Redesigning a two-helix minibinder against a Nitrospirota ATPase

The target is an ATPase from Nitrospirota, a group of bacteria; the sequence used here may be only one domain of the protein. The structures and rankings below all came from a structure prediction model, and nothing was measured in the lab.

Target sequence: MKQVRPGVGRRKLRGPSNPRRSVPRQTDPYTSQRAITGPAACDVCHAIFEKKRWRFDQTAYEDLMAAKRPKLTTCPACNKIRDRYPEGVLALRWPGLSEHRRDVLGLLRKEETRAKKVNPLGRIMKIEETGKEWRVFTTSTKLAQRLGRELERAYHGASHYHWAHHDKLVRVVWEREA

The site combines strands and loops. Its strands supply V89, R135, F137, H162, W163, V170 and R171, and its loops add Y85, P86, T130, D167 and L169, among others. That makes a surface with greasy patches, several positive charges and one prominent negative charge, D167.

The binder is a 73-residue minibinder that meets this site with two helices.

Starting design: SSNSSMSSDFRELLLNMLRRAMRKYREYLRKKGIRSREEKERILEEYIRDFAEFFNMSVDEVRRLYEEIERNQ

Here is the predicted structure of the unmutated complex.
Amino acid sequence: MKQVRPGVGRRKLRGPSNPRRSVPRQTDPYTSQRAITGPAACDVCHAIFEKKRWRFDQTAYEDLMAAKRPKLTTCPACNKIRDRYPEGVLALRWPGLSEHRRDVLGLLRKEETRAKKVNPLGRIMKIEETGKEWRVFTTSTKLAQRLGRELERAYHGASHYHWAHHDKLVRVVWEREA
Amino acid sequence: SSNSSMSSDFRELLLNMLRRAMRKYREYLRKKGIRSREEKERILEEYIRDFAEFFNMSVDEVRRLYEEIERNQ
């Protein structure tokens, strides 16, 4: 039985699937504006671009470099990291963070590694550990959402989502009281 | 070990993110051809409120960051 809590000042009423910001593709200056017509490779992380998709493939990267005809560029994720241009901001709020520090950091990095197998453009850019909360910055909105879900699965608590109105940017708040 | 340290690193991040929001604001004004000062100020206030909501801050806190950006160009 699910009940809407009338009159309560919690911001759970807007779910993560709110499409009212209808311009995420158009407001991301790092993706798809260029016509990359042939295979390309990232000069930082060595991801390769083929058929309109980035992927990690070391053998294909080496073949491109050996042929001496690669279109070298910097992939959108590496550009976002260089420019400090996140798409996701994840807040972790839990008194148990210091006690579980190693395990939580391990979970975050493990999930990044798993997500990169599907989409290499999802990266953790920075983790800030403050006395009141940790903040994790990601190059993709999907990675921030994934991290929130995995924290919920591993440590319970709840994740809440806030989408920016004028930008391709999501804030995910995972919190647990005890 | 002061508890009043919203870290200077986080504050710098907020300033960077607000600069990004202001770039989006200026892009919007240019794209829509908005020239009226009154209309520019109304839209600016909307961007400030949206930023405050996104980061769970008060509008006054965001205004202080905005004023710092404007002082420093």

In its modelled complex, helix 1 placed F10 on the target's R135, L13 on F137, and M17 on P86 and L169. R20 sat against Y85, hydrogen-bonded to the backbone of P86 and formed a salt bridge with D167, while K24 bonded to the backbone of T27. On helix 2, Y47 and D50 met H166, and F54 filled a pocket formed by H162, W163, A164, L169, V170 and R171. Each variant below changed the working design, meaning the best one so far.

The first variant combined R20->K/E46->H/Y47->P/D50->G, and it ranked far worse. The working design used R20 for the contacts with Y85, P86 and D167, Y47 and D50 for H166, and E46 for only a light touch on H166. With all four replaced, the model settled on no reliable arrangement, so there were no new contacts to read and no way to tell which mutation did the harm.

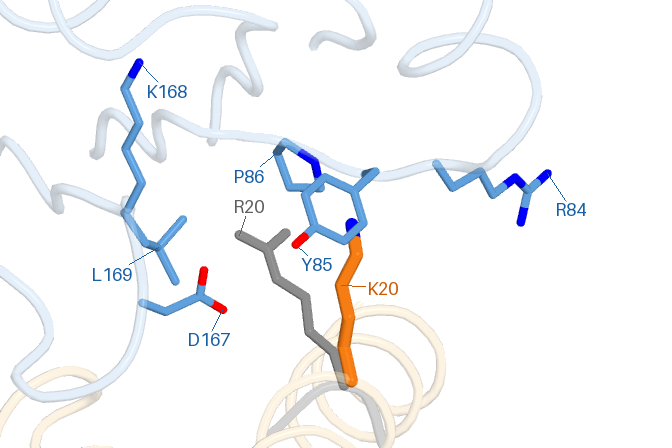
Binder mutation R20->K near the target's R84, Y85, P86, D167, K168 and L169, with the old side chain in gray, the new one in orange and target residues in blue. The close-ups each come from a single predicted structure, whose polar contacts are dashed; only those that persist from model to model count as bonds in the text.

Next came F10->Q alone, which left the ranking about where it was. F10 had packed on the target's R135, whereas Q10 only grazed T130 and R135. Elsewhere, N16 gained a hydrogen bond to the backbone of R84, D50 gained one to the backbone of H165, and K24 moved against D167. Those gains may have offset the lost packing. The working design kept F10.

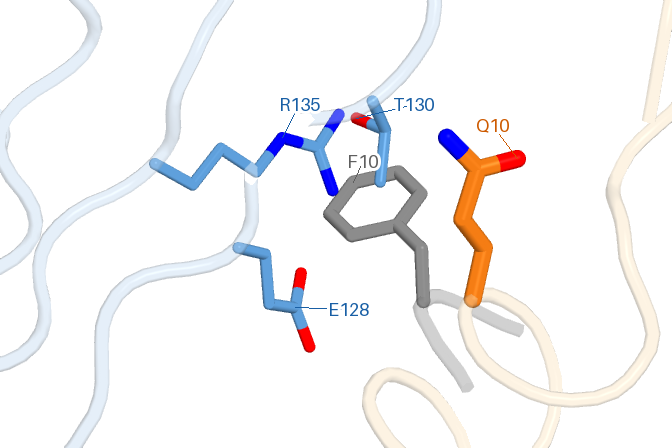
Binder mutation F10->Q near the target's E128, T130 and R135.

R20->K was then tried by itself, and the calculation strongly disfavored it. Again no dependable pose emerged, so the fate of the contacts with Y85, P86 and D167 can't be followed. Lysine keeps the positive charge, but its side chain can form fewer hydrogen bonds than arginine's, which may be why it was a poor substitute here. The working design was unchanged.

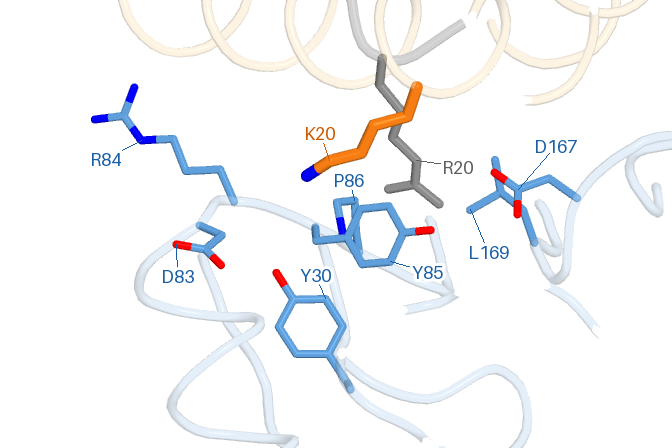
Binder mutation R20->K near the target's Y30, D83, R84, Y85, P86, D167 and L169.

The variant D9->S/E53->N/N56->D/M57->I ranked better and became the working design. The four positions made little contact before or after: S9 brushed T130 and R135 where D9 had brushed E128, N53 touched R14 instead of H165, D56 stayed near R171, and I57 touched nothing steadily. The binder shifted, and K24 gained a salt bridge with D167. Removing D9's negative charge from beside E128 may have helped, but the mutations weren't separated.

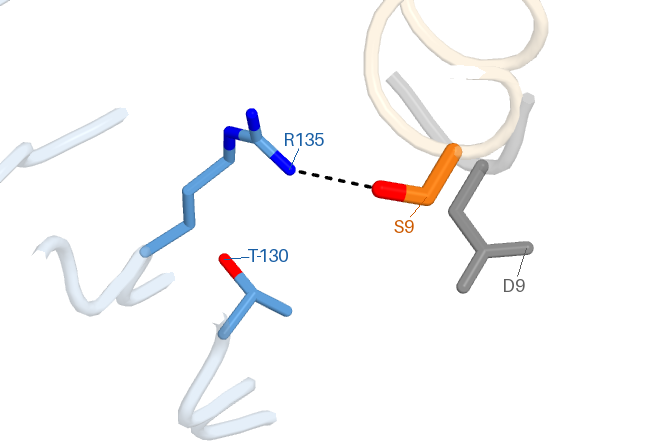
Binder mutation D9->S near the target's T130 and R135.

Starting from that design, S9->N/Y28->E/Y47->R/F54->S ranked worse. S54 only skimmed part of the pocket that F54 had filled, and R20 lost both its hydrogen bond to P86 and its salt bridge with D167. N9 packed on K126, R47 still lay on H166, and E28, like Y28, touched nothing steadily. New contacts from S7 and F10 to E128 didn't make up the difference. Serine is probably too small and polar for the pocket, though the other mutations may share the blame. The working design stood.

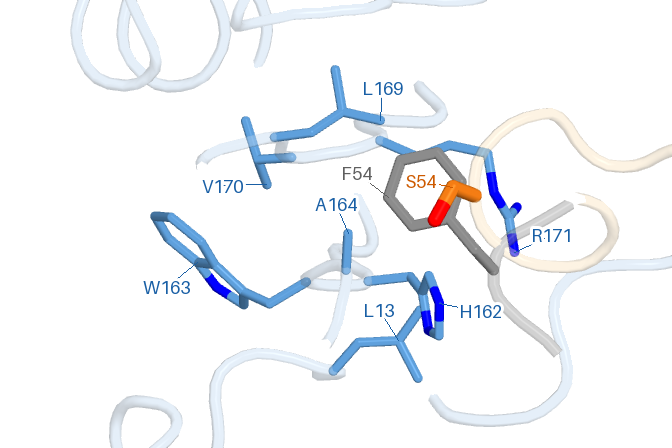
Binder mutation F54->S near the target's L13, H162, W163, A164, L169, V170 and R171.

For F10->E, predicted affinity was about the same. E10 still packed on the target's R135, as F10 had, and added a salt bridge to it. Opposite charges make that pairing sensible, yet the contacts don't show why it brought no gain. F10 stayed in the working design.

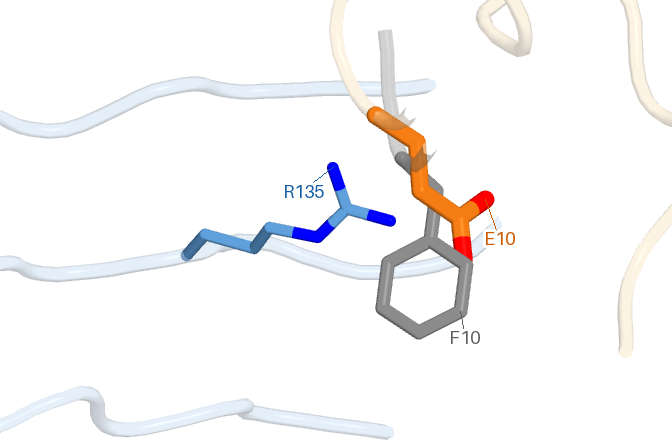
Binder mutation F10->E near the target's R135.

R20->I ranked far worse. I20 still packed on Y85, but the hydrogen bond to the backbone of P86 and the salt bridge with D167 were gone, and the pose shifted. Isoleucine has neither charge nor hydrogen-bonding groups in its side chain, so it could replace only the greasy part of arginine's role. R20 was retained.

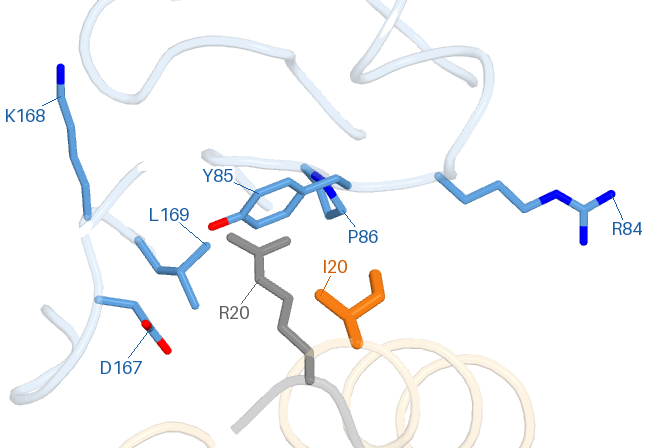
Binder mutation R20->I near the target's R84, Y85, P86, D167, K168 and L169.

The variant R20->W/Y28->F/D50->P/N53->W was computed to be unfavorable, ranking worse than the working design. It bound in a different pose. W53 now occupied the pocket around H162, W163 and L169, which had belonged to F54. W20 packed on P29, D83 and Y85 but no longer paired with D167, F28 reached P24, and P50 lay on D167 instead of H166. With so much moved at once, no single mutation can be held responsible. The working design was kept.

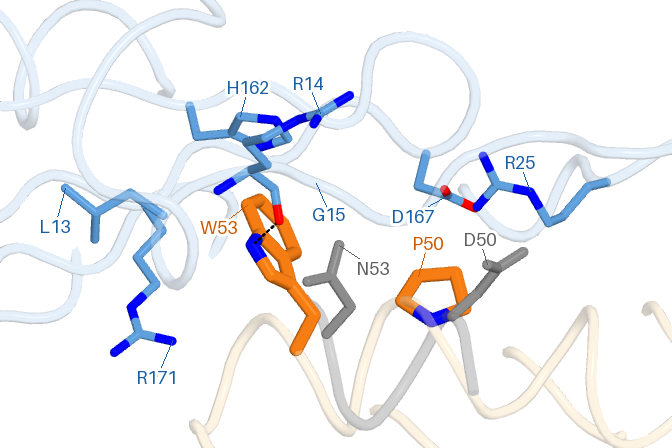
Binder mutations N53->W and D50->P near the target's L13, R14, G15, R25, H162, D167 and R171.

F55->M was favored by the calculation and was carried forward. F55 had merely brushed the target's R171; M55 packed on it, and the binder's backbone at that position hydrogen-bonded to it. R20 also came to rest on L169, although K24 lost its salt bridge with D167. Methionine's flexible, uncharged side chain may have settled more easily along R171.

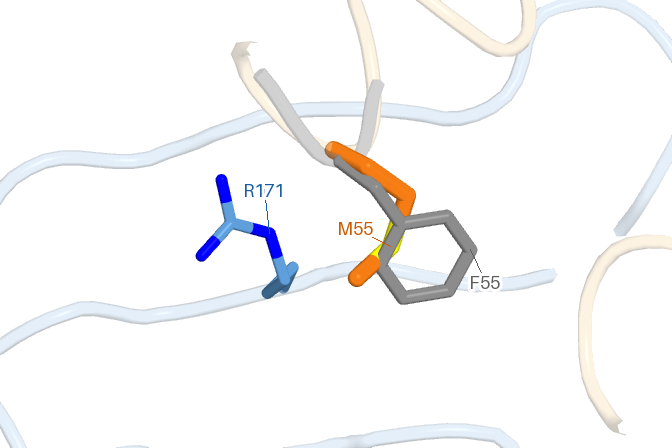
Binder mutation F55->M near the target's R171.

N53->I/M55->K, built on that design, ranked far worse. N53 had made only light contact with H162, while M55 held R171 through both packing and its backbone. The model gave no trustworthy pose for the variant. A lysine beside R171 puts two positive charges together, a plausible problem, but N53->I changed at the same time. M55 stayed.

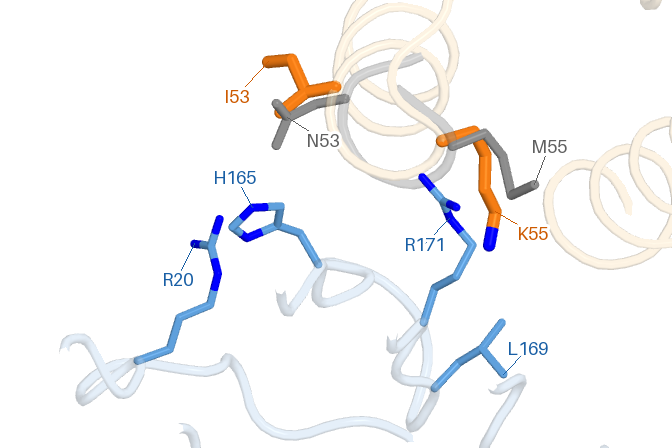
Binder mutations N53->I and M55->K near the target's R20, H165, L169 and R171.

The variant S7->T/S9->A/F10->Y/N53->D also saw a large drop in predicted affinity. S9 had hydrogen-bonded to R135 through both its side chain and its backbone, and A9 made no steady contact. T7 lost a light touch on R135, Y10 still packed on R135, and D53 only grazed H165. M55 lost its backbone bond to R171 as well. Alanine can't replace serine's side-chain hydrogen bond, which may be part of the story. The working design didn't change.

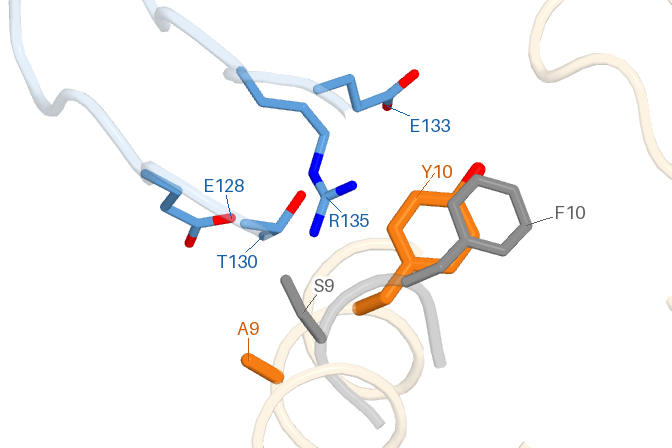
Binder mutations F10->Y and S9->A near the target's E128, T130, E133 and R135.

F54->K, a single mutation, ranked far worse. F54 had packed against H162, W163, A164, L169, V170 and R171, and with lysine there the model found no reliable pose. A charged side chain is a likely misfit for a largely greasy pocket that also has R171 at hand. F54 remained.

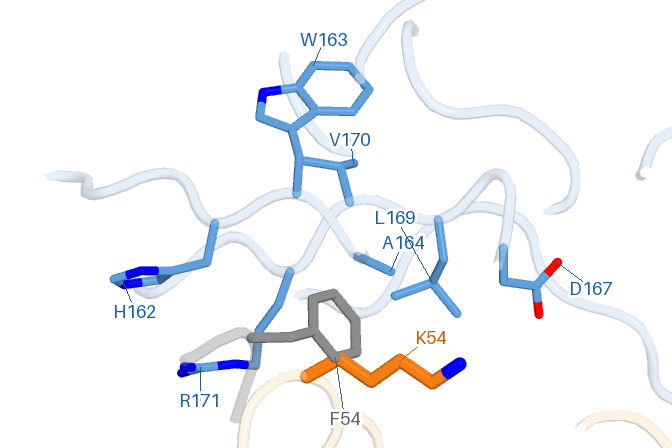
Binder mutation F54->K near the target's H162, W163, A164, D167, L169, V170 and R171.

K24->R/M55->Q was strongly disfavored, even though R24 looked busy: it packed on P24, hydrogen-bonded to Q26 and Y85, and formed a salt bridge with D167. Q55, by contrast, only grazed R171, without M55's packing or backbone bond. The pose shifted too, and S9 swapped its bond to R135 for one to K126. Weaker contact at R171 may have outweighed the gains at position 24, but the pair wasn't separated. Both original residues were kept.

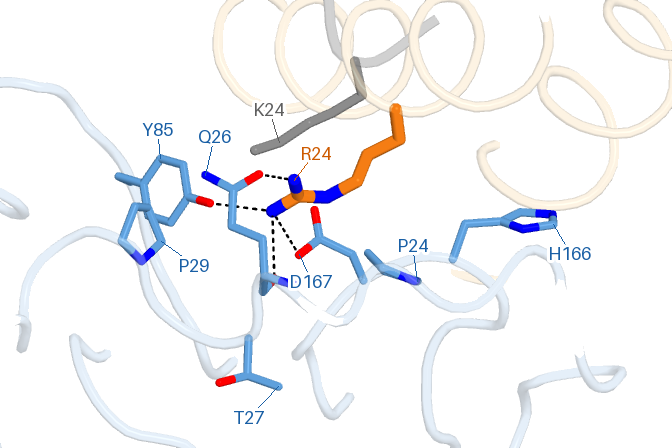
Binder mutation K24->R near the target's P24, Q26, T27, P29, Y85, H166 and D167.

L13->M ranked worse. L13 had packed on R135 and F137, while M13 packed on R84, P86 and F137. The shifted pose gained salt bridges from E12 to R84 and from K24 to D167, but it lost S9's hydrogen bond to R135, K24's to the backbone of T27, and D50's packing on H165. The lost contacts may have mattered more than the new ones. L13 stayed.

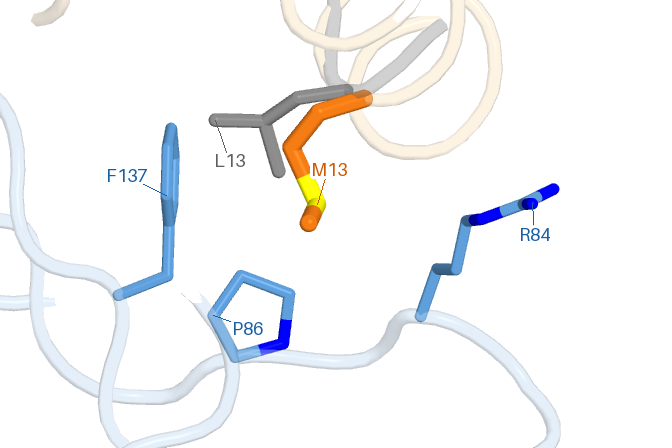
Binder mutation L13->M near the target's R84, P86 and F137.

N16->M/M17->F ranked better and became the working design. M17 had only brushed P86 and L169; F17 packed on both and on V89. M16 added a light touch on F137, where N16 had made no steady contact. F10's packing on R135 and K24's bond to T27 were lost in the shift. A broad aromatic ring suits this greasy patch, a likely source of the gain, though the two mutations came together.

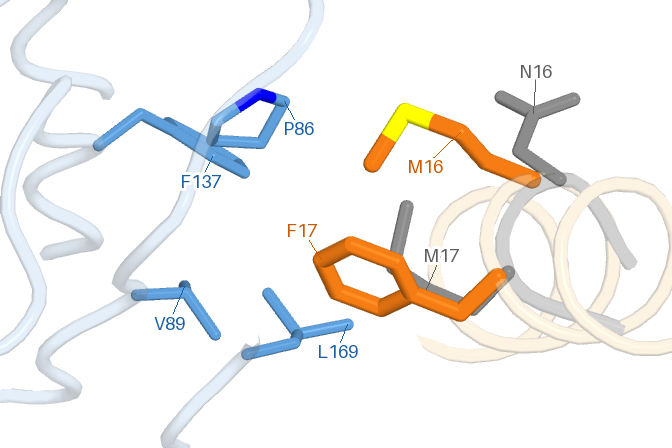
Binder mutations M17->F and N16->M near the target's P86, V89, F137 and L169.

R20->Y/E39->S/D50->E/F54->L ranked far worse. In the working design R20 engaged Y85, P86, D167 and L169, F54 filled its pocket, D50 packed on H165 and H166, and E39 brushed V8. None of the four replacements could be placed with confidence. Tyrosine lacks the positive charge that R20 offers D167, one possible reason among several. The working design was left as it was.

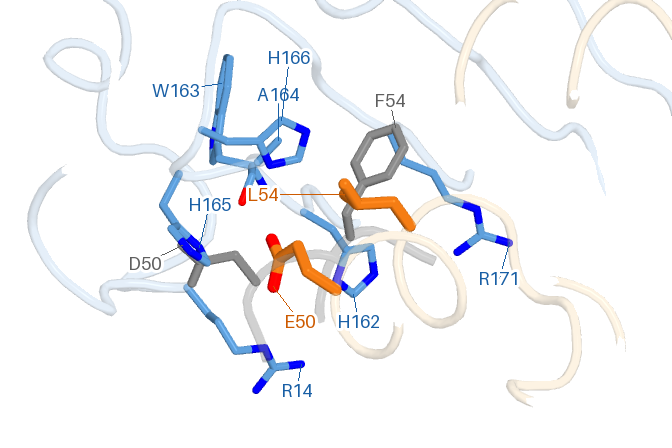
Binder mutations F54->L and D50->E near the target's R14, H162, W163, A164, H165, H166 and R171.

The overall best was therefore the design carrying D9->S/N16->M/M17->F/E53->N/F55->M/N56->D/M57->I, which ranked far better than the start.

Final design: SSNSSMSSSFRELLLMFLRRAMRKYREYLRKKGIRSREEKERILEEYIRDFANFMDISVDEVRRLYEEIERNQ

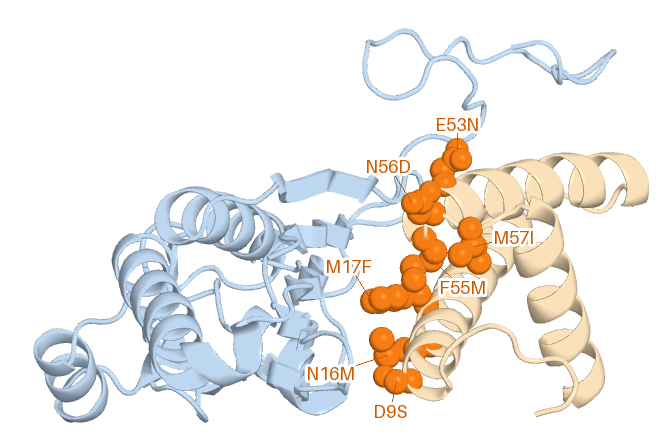
The whole final complex, with the target in pale blue, the binder in pale orange, and the side chains that differ from the start as orange spheres.

What does this target want from a binder? The clearest answer is at position 20, where the predictions favor arginine: lysine and isoleucine each ranked far worse alone, and variants containing tryptophan or tyrosine also fell. It faces Y85, P86, L169 and D167, so it needs positive charge and hydrogen bonding together. Position 54 favors a large aromatic side chain in the pocket around W163, L169 and V170. Lysine failed there alone, and serine and leucine appeared in variants that lost ground.

Along helix 1, leucine beat methionine at 13, against F137, and phenylalanine at 17 looks well suited to P86, V89 and L169, though it arrived with N16->M. At 55, methionine beat phenylalanine beside R171; lysine and glutamine did badly, but only in combinations. Serine at 9 can bond to R135, and variants with asparagine or alanine there ranked lower, again alongside other mutations. Position 10 is more forgiving, since glutamine and glutamate each changed little. Y47 and D50 pack against the histidines H165 and H166 and are sensible to keep, although their replacements were never tested alone.

The things to avoid are losing the charge pairing with D167, putting a charged or small polar side chain in the W163 pocket, and adding positive charge near R171. The binder's K32 still sits close to the target's R11, a like-charge pairing that no variant addressed. Finally, extra contacts don't guarantee a better ranking, as K24->R/M55->Q showed.